# Mutating a nanobody against a putative thioesterase

The target is a putative thioesterase from Pseudomonadota.

Target sequence: MSRLPPSGRSRFVAFMELQTRWEDNDIYGHMNNVVHYKLFDTAVNQWLIEAGLLDPLNGSMIGLVVETGCRYHAEAAFPDRISAGIAVERLGGSSVTYEIGLYRNEAQKAFADGRFVHVYVDKATRRPVALPELWREKLAEICR

Starting nanobody, the binder (each chain is numbered sequentially as shown): EVQLVESGGGLVQAGGSLRLSCVASGISISDDVLAWYRQPPGNERDWVATIYKKLTRYADSVKGRFTVSRDNAKNTLYLQMNSLEPEDTATYYCWDHNNEIWGQGTLVTVSS

All structures and outcomes here come from computation rather than measurement, so experiments might show different effects on binding.

## The CDR loops

What happens in round 1, when Y52Q replaces a tyrosine in the binder's CDR2 with glutamine?

The mutation is predicted to be very damaging. In the starting design, Y52 lies against a target helix, where it hydrogen-bonds to E133 and packs against E137 and A140. With Q52, the model cannot place the binder reliably. Glutamine can form hydrogen bonds too, but it is shorter, more flexible and has no ring, so polarity alone seems a poor substitute for tyrosine's broad surface. The starting design remains the current lead.

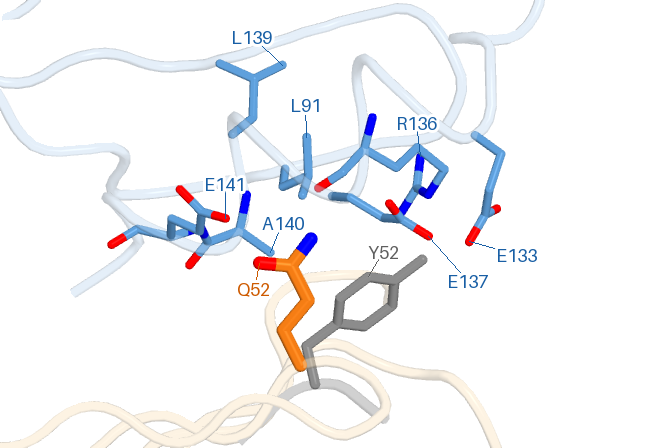
Y52Q in superimposed designs near target E133, R136, E137 and A140, with the old side chain in gray, the new one in orange and target residues in blue. The close-ups each come from a single predicted structure, whose polar contacts are dashed; the description keeps to bonds found in a majority of the models.

In round 2, does S30A in the binder's CDR1 make a difference?

It is predicted to be harmless, ranking about level with the current lead. Neither serine nor alanine makes a lasting contact with the target here, so removing the hydroxyl probably takes nothing from the interface. The mutation is not carried forward.

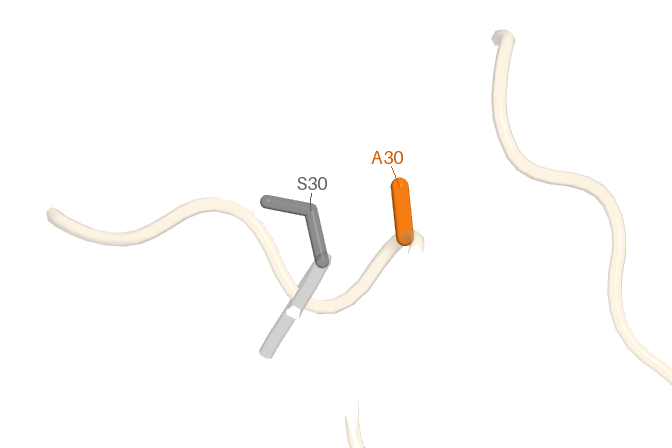
S30A on the binder, with no target residue near enough to be drawn.

Round 3 shortens an acidic side chain in the binder's CDR3 with E100D. How does it fare?

This mutation is expected to enhance affinity. E100 packs against R90, on a target strand, and forms a salt bridge with it. D100, one methylene shorter, keeps the packing but gives up the salt bridge.

The neighbouring contacts also rearrange. Binder H97 and N98 gain backbone hydrogen bonds to target R90, while H97 loses its hydrogen bond and packing with target E89. Binder V33 moves its packing from target C143 to L91. One reading is that the shorter side chain lets CDR3 settle more comfortably along the strand, and that this is worth more than an exposed salt bridge. The E100D design becomes the current lead.

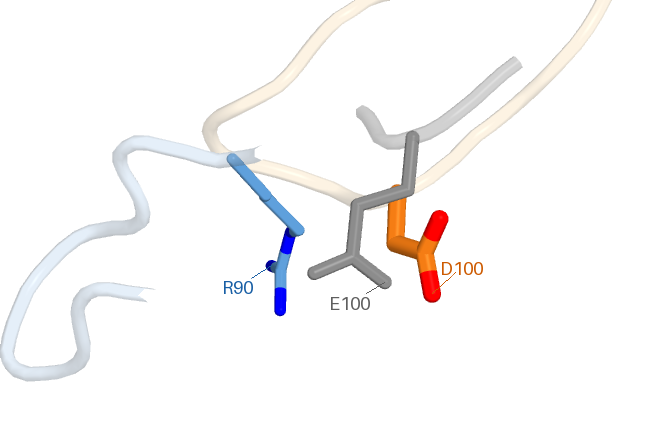
E100D beside target R90.

## The helix around target E133 and R136

What follows when round 4 combines Y52F and K53H in the binder's CDR2?

The pair ranks lower than the current lead. F52 preserves the tyrosine's packing, which in this lead covers target R136, E137 and A140, but it has no hydroxyl to bond with target E133. K53 forms a salt bridge with that same glutamate, whereas H53, shorter and usually uncharged, hardly reaches it. Binder D31 gains a salt bridge with target R136 but also comes close to the like charge of E133.

Leaving E133 without its polar partners is a plausible cause, although the cost cannot be divided between the two mutations. Neither is kept.

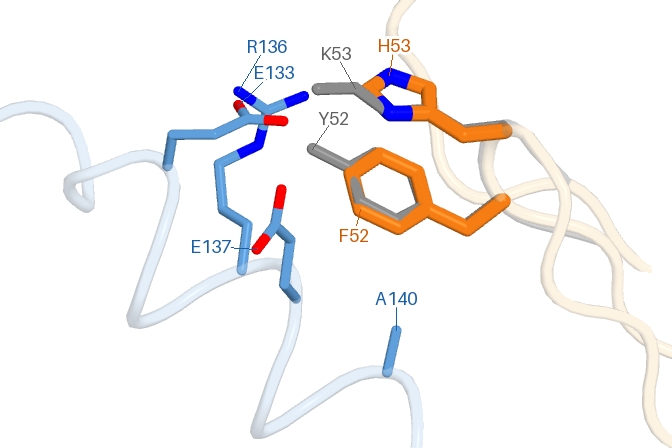
Y52F and K53H beside target E133, R136, E137 and A140.

Round 5 tries Y52E in the binder. What is the effect of an acid at this position?

Y52E is expected to reduce affinity sharply. The tyrosine's hydrogen bond to target E133 and its packing along the helix give way to a model with no dependable binding position. Glutamate would bring a negative charge close to target E133 and E137, which is likely to be unfavourable. Charge need not be the whole story, however, since neutral glutamine also fares very badly, and both lack the ring. The current lead keeps Y52.

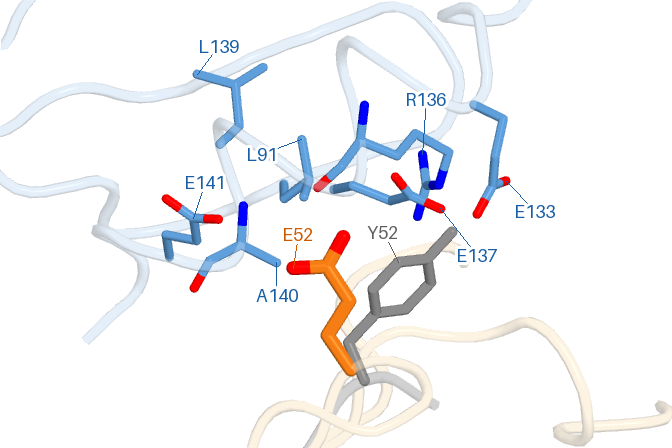
Y52E in superimposed designs, with target E133, R136, E137, A140 and E141 nearby.

How does N98D, in the binder's CDR3, perform in round 6?

The model predicts it to be advantageous. N98 makes a backbone hydrogen bond to target R90 and also hydrogen-bonds to target R136. Aspartate has almost the same shape as asparagine, and D98 retains the backbone bond while turning the contact with R136 into a salt bridge. The gain probably comes from adding a complementary charge where the geometry already fits. N98D joins E100D in the current lead.

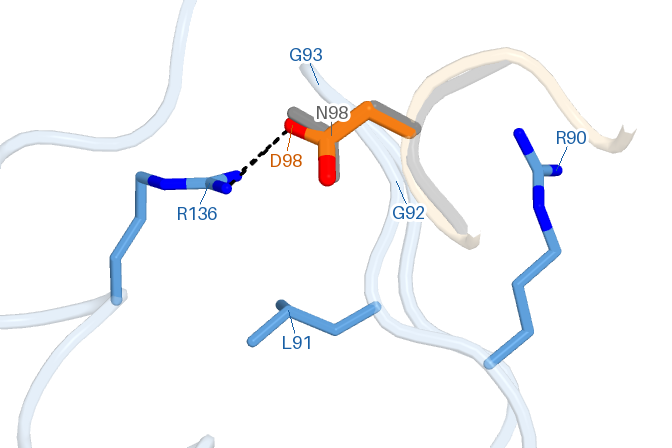
N98D with target R90, L91, G92 and R136.

## The target's strand, helix and C-terminal tail

Round 7 pairs T50Q in the binder's CDR2 with H97N in its CDR3. What is the result?

Together they are predicted to be severely harmful. In the current lead, T50 hydrogen-bonds to the backbone of R144, the target's last residue. H97 packs against target R90, makes a backbone hydrogen bond with it, and hydrogen-bonds to the backbone of target L91. The double mutant yields no trustworthy arrangement of the two proteins.

Glutamine may be too long for the place threonine occupies, and asparagine can mimic some of histidine's hydrogen bonding but not its ring. Either mutation could be responsible, and both are dropped.

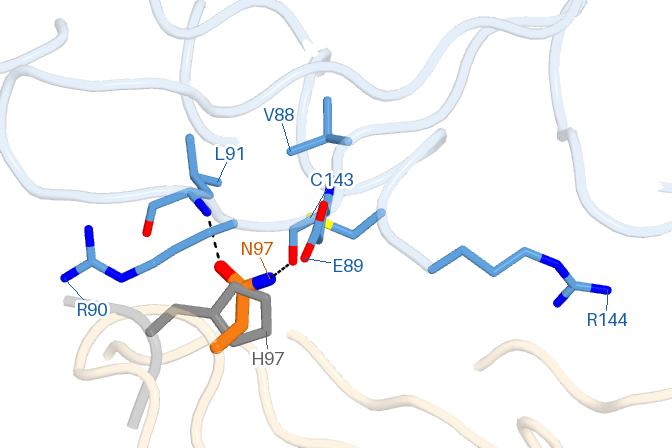
H97N near target E89, R90, L91, C143 and R144.

What does H97V do to the binder on its own in round 8?

It ranks far lower than the current lead. Where histidine holds target R90 and L91, valine leaves the binder without a well-defined docking position. Its short, branched side chain cannot form hydrogen bonds and offers no flat face to an arginine. Because this is a single mutation, it suggests that the side chain at 97 matters in its own right, even though part of the contact runs through the backbone. H97 stays.

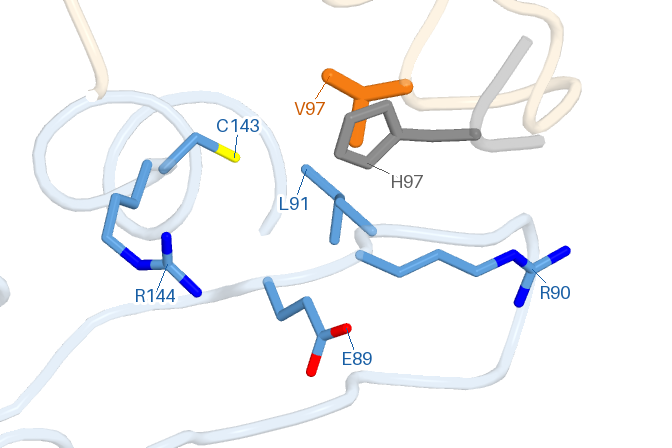
H97V among target E89, R90, L91, C143 and R144.

In round 9, how does the design respond to S28N in the binder's CDR1?

S28N is predicted to be tolerated, with essentially no change in rank. Serine has no persistent contact with the target, and the somewhat larger asparagine finds none either. Like position 30, this part of CDR1 appears to lie outside the interface. The current lead is unchanged.

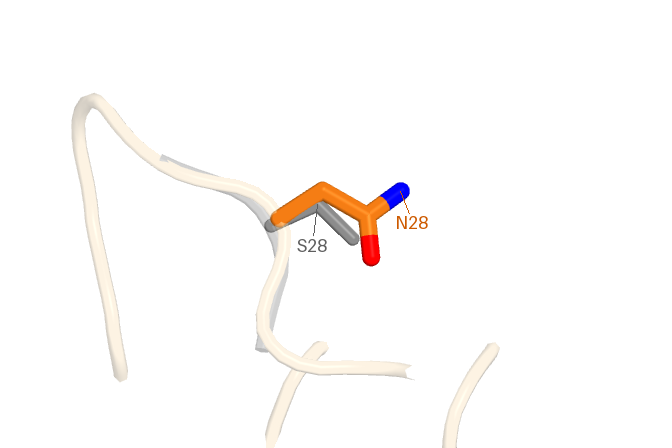
S28N on the binder, with no target residue within drawing range.

What comes of R57A, which trims a side chain in the binder's CDR2 in round 10?

The mutation is expected to reduce affinity greatly. R57 packs against target V13 and E141 and hydrogen-bonds to the backbone of target E141 and C143, where the helix gives way to the tail. With alanine, the model no longer settles on a convincing complex.

Backbone carbonyls at the end of a helix are good acceptors for arginine's guanidinium group, and its long stem can pack at the same time. A methyl group offers neither the reach nor the donors, which probably explains the loss. R57 is retained.

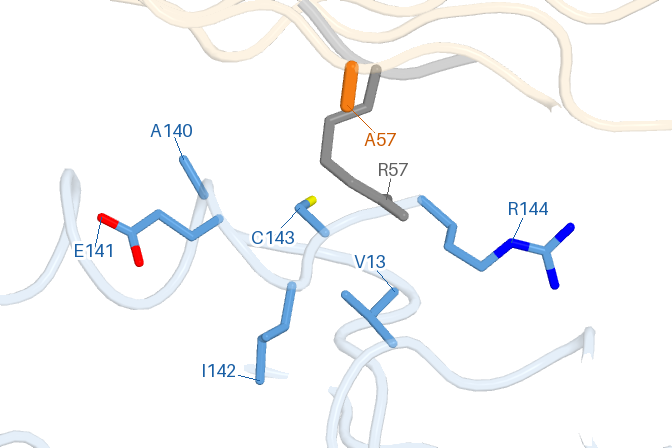
R57A near target V13, E141, C143 and R144.

Round 11 puts leucine into the binder's CDR2 with Y52L. Where does that leave the design?

It ranks lower than the current lead. By this stage Y52 hydrogen-bonds to both E133 and R136 of the target and packs against R136, E137 and A140. L52 still packs against R136 and A140, but it loses the hydrogen bonds and the contact with E137.

The drop is smaller than with glutamine or glutamate. This suggests that nonpolar bulk is enough to keep the binder seated on the helix, while tyrosine's ring and hydroxyl complete the fit. Y52L is set aside.

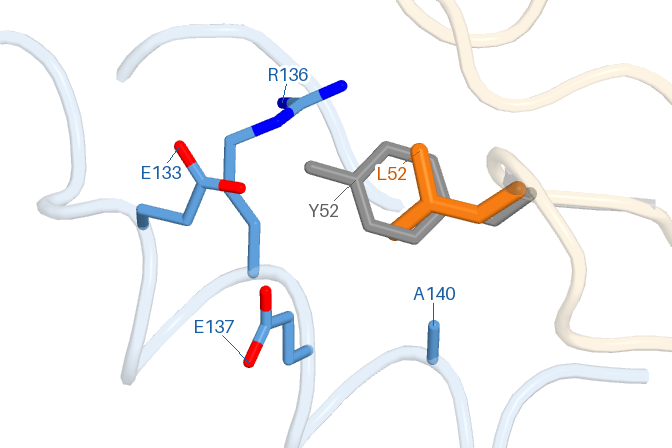
Y52L against target E133, R136, E137 and A140.

In round 12, H97F exchanges one ring for another in the binder's CDR3. How does it compare?

H97F is predicted to be highly damaging. Histidine's contacts with target R90 and L91 have no reliable counterpart, because the variant's placement is uncertain. Phenylalanine is larger and has no ring nitrogens with which to bond to the target's backbone. Taken with the valine and asparagine variants, this points to a site that needs a compact ring and hydrogen bonding together, although asparagine appears only alongside another mutation. The current lead keeps H97.

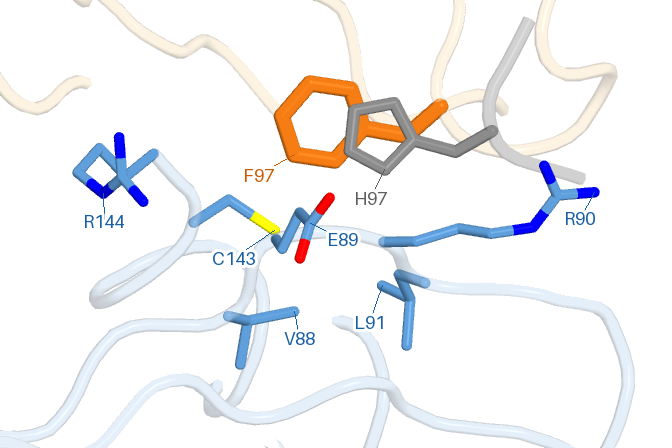
H97F near target E89, R90, L91, C143 and R144.

What happens when round 13 introduces L55Y and R57K into the binder's CDR2?

The combination ranks much lower. L55 packs against target A140 and E141, whereas Y55 only grazes target E137. K57 keeps a positive charge but makes just faint contact with target V13, E141 and C143, in place of arginine's packing and backbone hydrogen bonds.

Tyrosine may be too bulky for leucine's place on the helix, and lysine lacks the broad, forked tip that lets arginine span several acceptors. Round 10 makes the loss of R57 a reasonable suspect, but this pair does not separate the two effects. Both mutations are discarded.

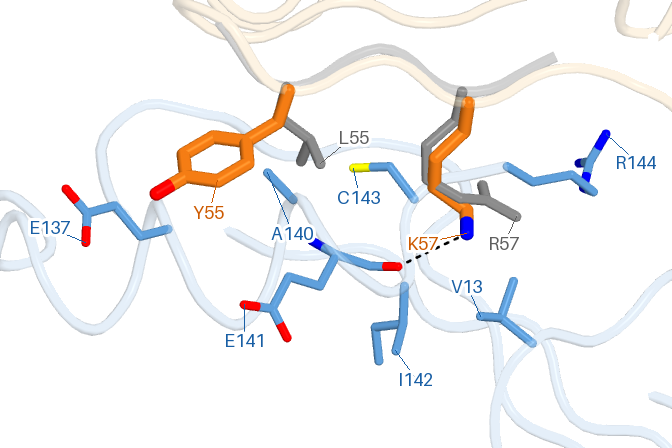
L55Y and R57K with target V13, E137, A140, E141 and C143.

## CDR1 with the other loops

Round 14 combines S30A in the binder's CDR1 with D100G in its CDR3. What is the outcome?

The pair is predicted to be helpful. Position 30 stays clear of the target as either serine or alanine. D100 packs against target R90, while G100 has almost no contact with it. Elsewhere, binder W95 gains a hydrogen bond to the backbone of target E89, and framework residue Y37 gains packing against target R144. Binder V33 shifts from target L91 back to C143.

S30A alone makes no evident difference in round 2, so D100G is the likelier contributor, though it is not tested alone. Glycine's small size and flexibility may let nearby residues approach the target more closely, which would also fit the benefit of shortening E100 in round 3. Both mutations enter the current lead.

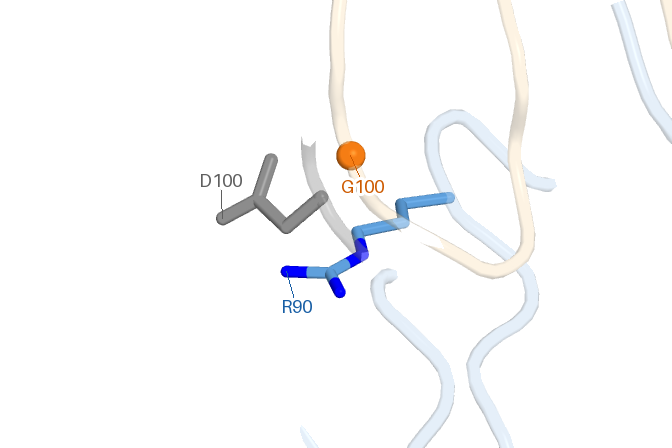
D100G beside target R90.

In round 15, what is the effect of D31S in the binder's CDR1 together with Y52S in its CDR2?

These mutations are expected to reduce affinity substantially. In the current lead, D31 makes a backbone hydrogen bond to target R136, and Y52 bonds to target E133 and R136 while packing along the helix. The variant docks differently: S31 merely brushes target R90, and S52 packs against target V66 and E67, hydrogen-bonding to E67 and to the backbone of V66.

These new contacts accompany a much poorer prediction, so they are better read as a sign of displacement than as a gain. Losing Y52 fits the other results at that position, but D31S may contribute too. Neither mutation is kept.

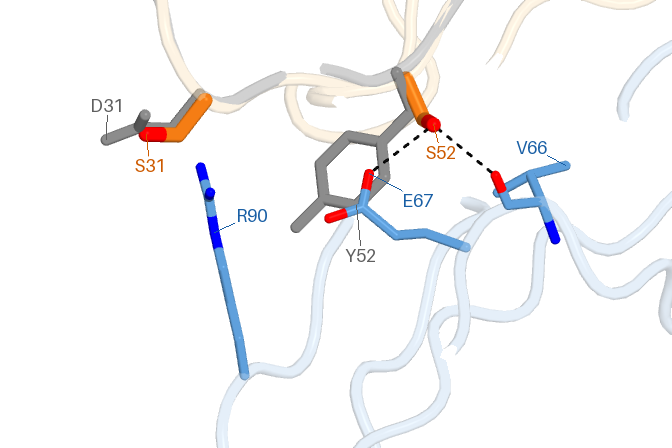
D31S and Y52S in superimposed designs, with target V66, E67 and R90.

## The complete interface

The best design is the one from round 14, which differs from the start by S30A, N98D and E100G, the last reached by way of aspartate. It ranks far higher than the starting nanobody, and its interface is predicted with confidence.

Final sequence: EVQLVESGGGLVQAGGSLRLSCVASGISIADDVLAWYRQPPGNERDWVATIYKKLTRYADSVKGRFTVSRDNAKNTLYLQMNSLEPEDTATYYCWDHDNGIWGQGTLVTVSS

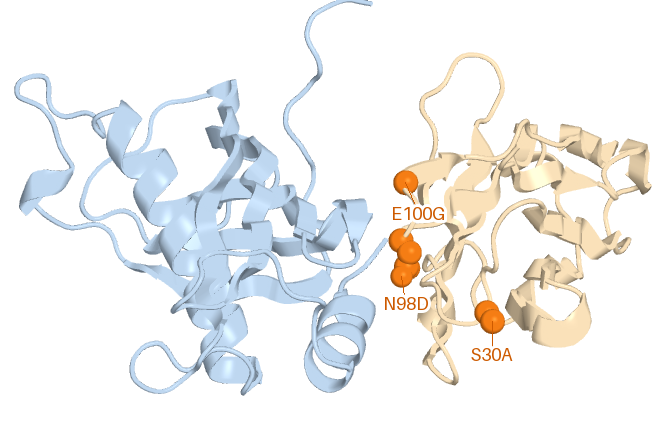
The whole final complex, with the target in pale blue, the binder in pale orange and the side chains that differ from the start as orange spheres.

Along the target helix from E133 to E141, the predictions favor tyrosine at binder position 52, with a ring to pack and a hydroxyl to bond with E133 and R136. They also favor aspartate at 98, paired with target R136. Binder K53 supplies a positive charge for target E133, and L55 a nonpolar surface for A140 and E141, though each is changed only as part of a pair.

At the target strand from E89 to L91, the preference is for histidine at binder position 97, a compact ring that can bond to the backbone, supported by W95. Position 100 appears to do best with little or no side chain. Where the helix meets the tail, arginine is favored at 57 for its reach and hydrogen-bond donors, while binder V33, Y37 and W47 pack against target C143 and R144. Positions 28 and 30 accept the small changes tried.

The predictions argue against replacing Y52, especially with a polar residue that has no ring, against purely nonpolar side chains at 97, and against trimming R57 or assuming that lysine can stand in for it. An opposite charge is not always the preferred choice either: the design ranks higher with a salt bridge to target R136, but also ranks higher after giving up the one to R90.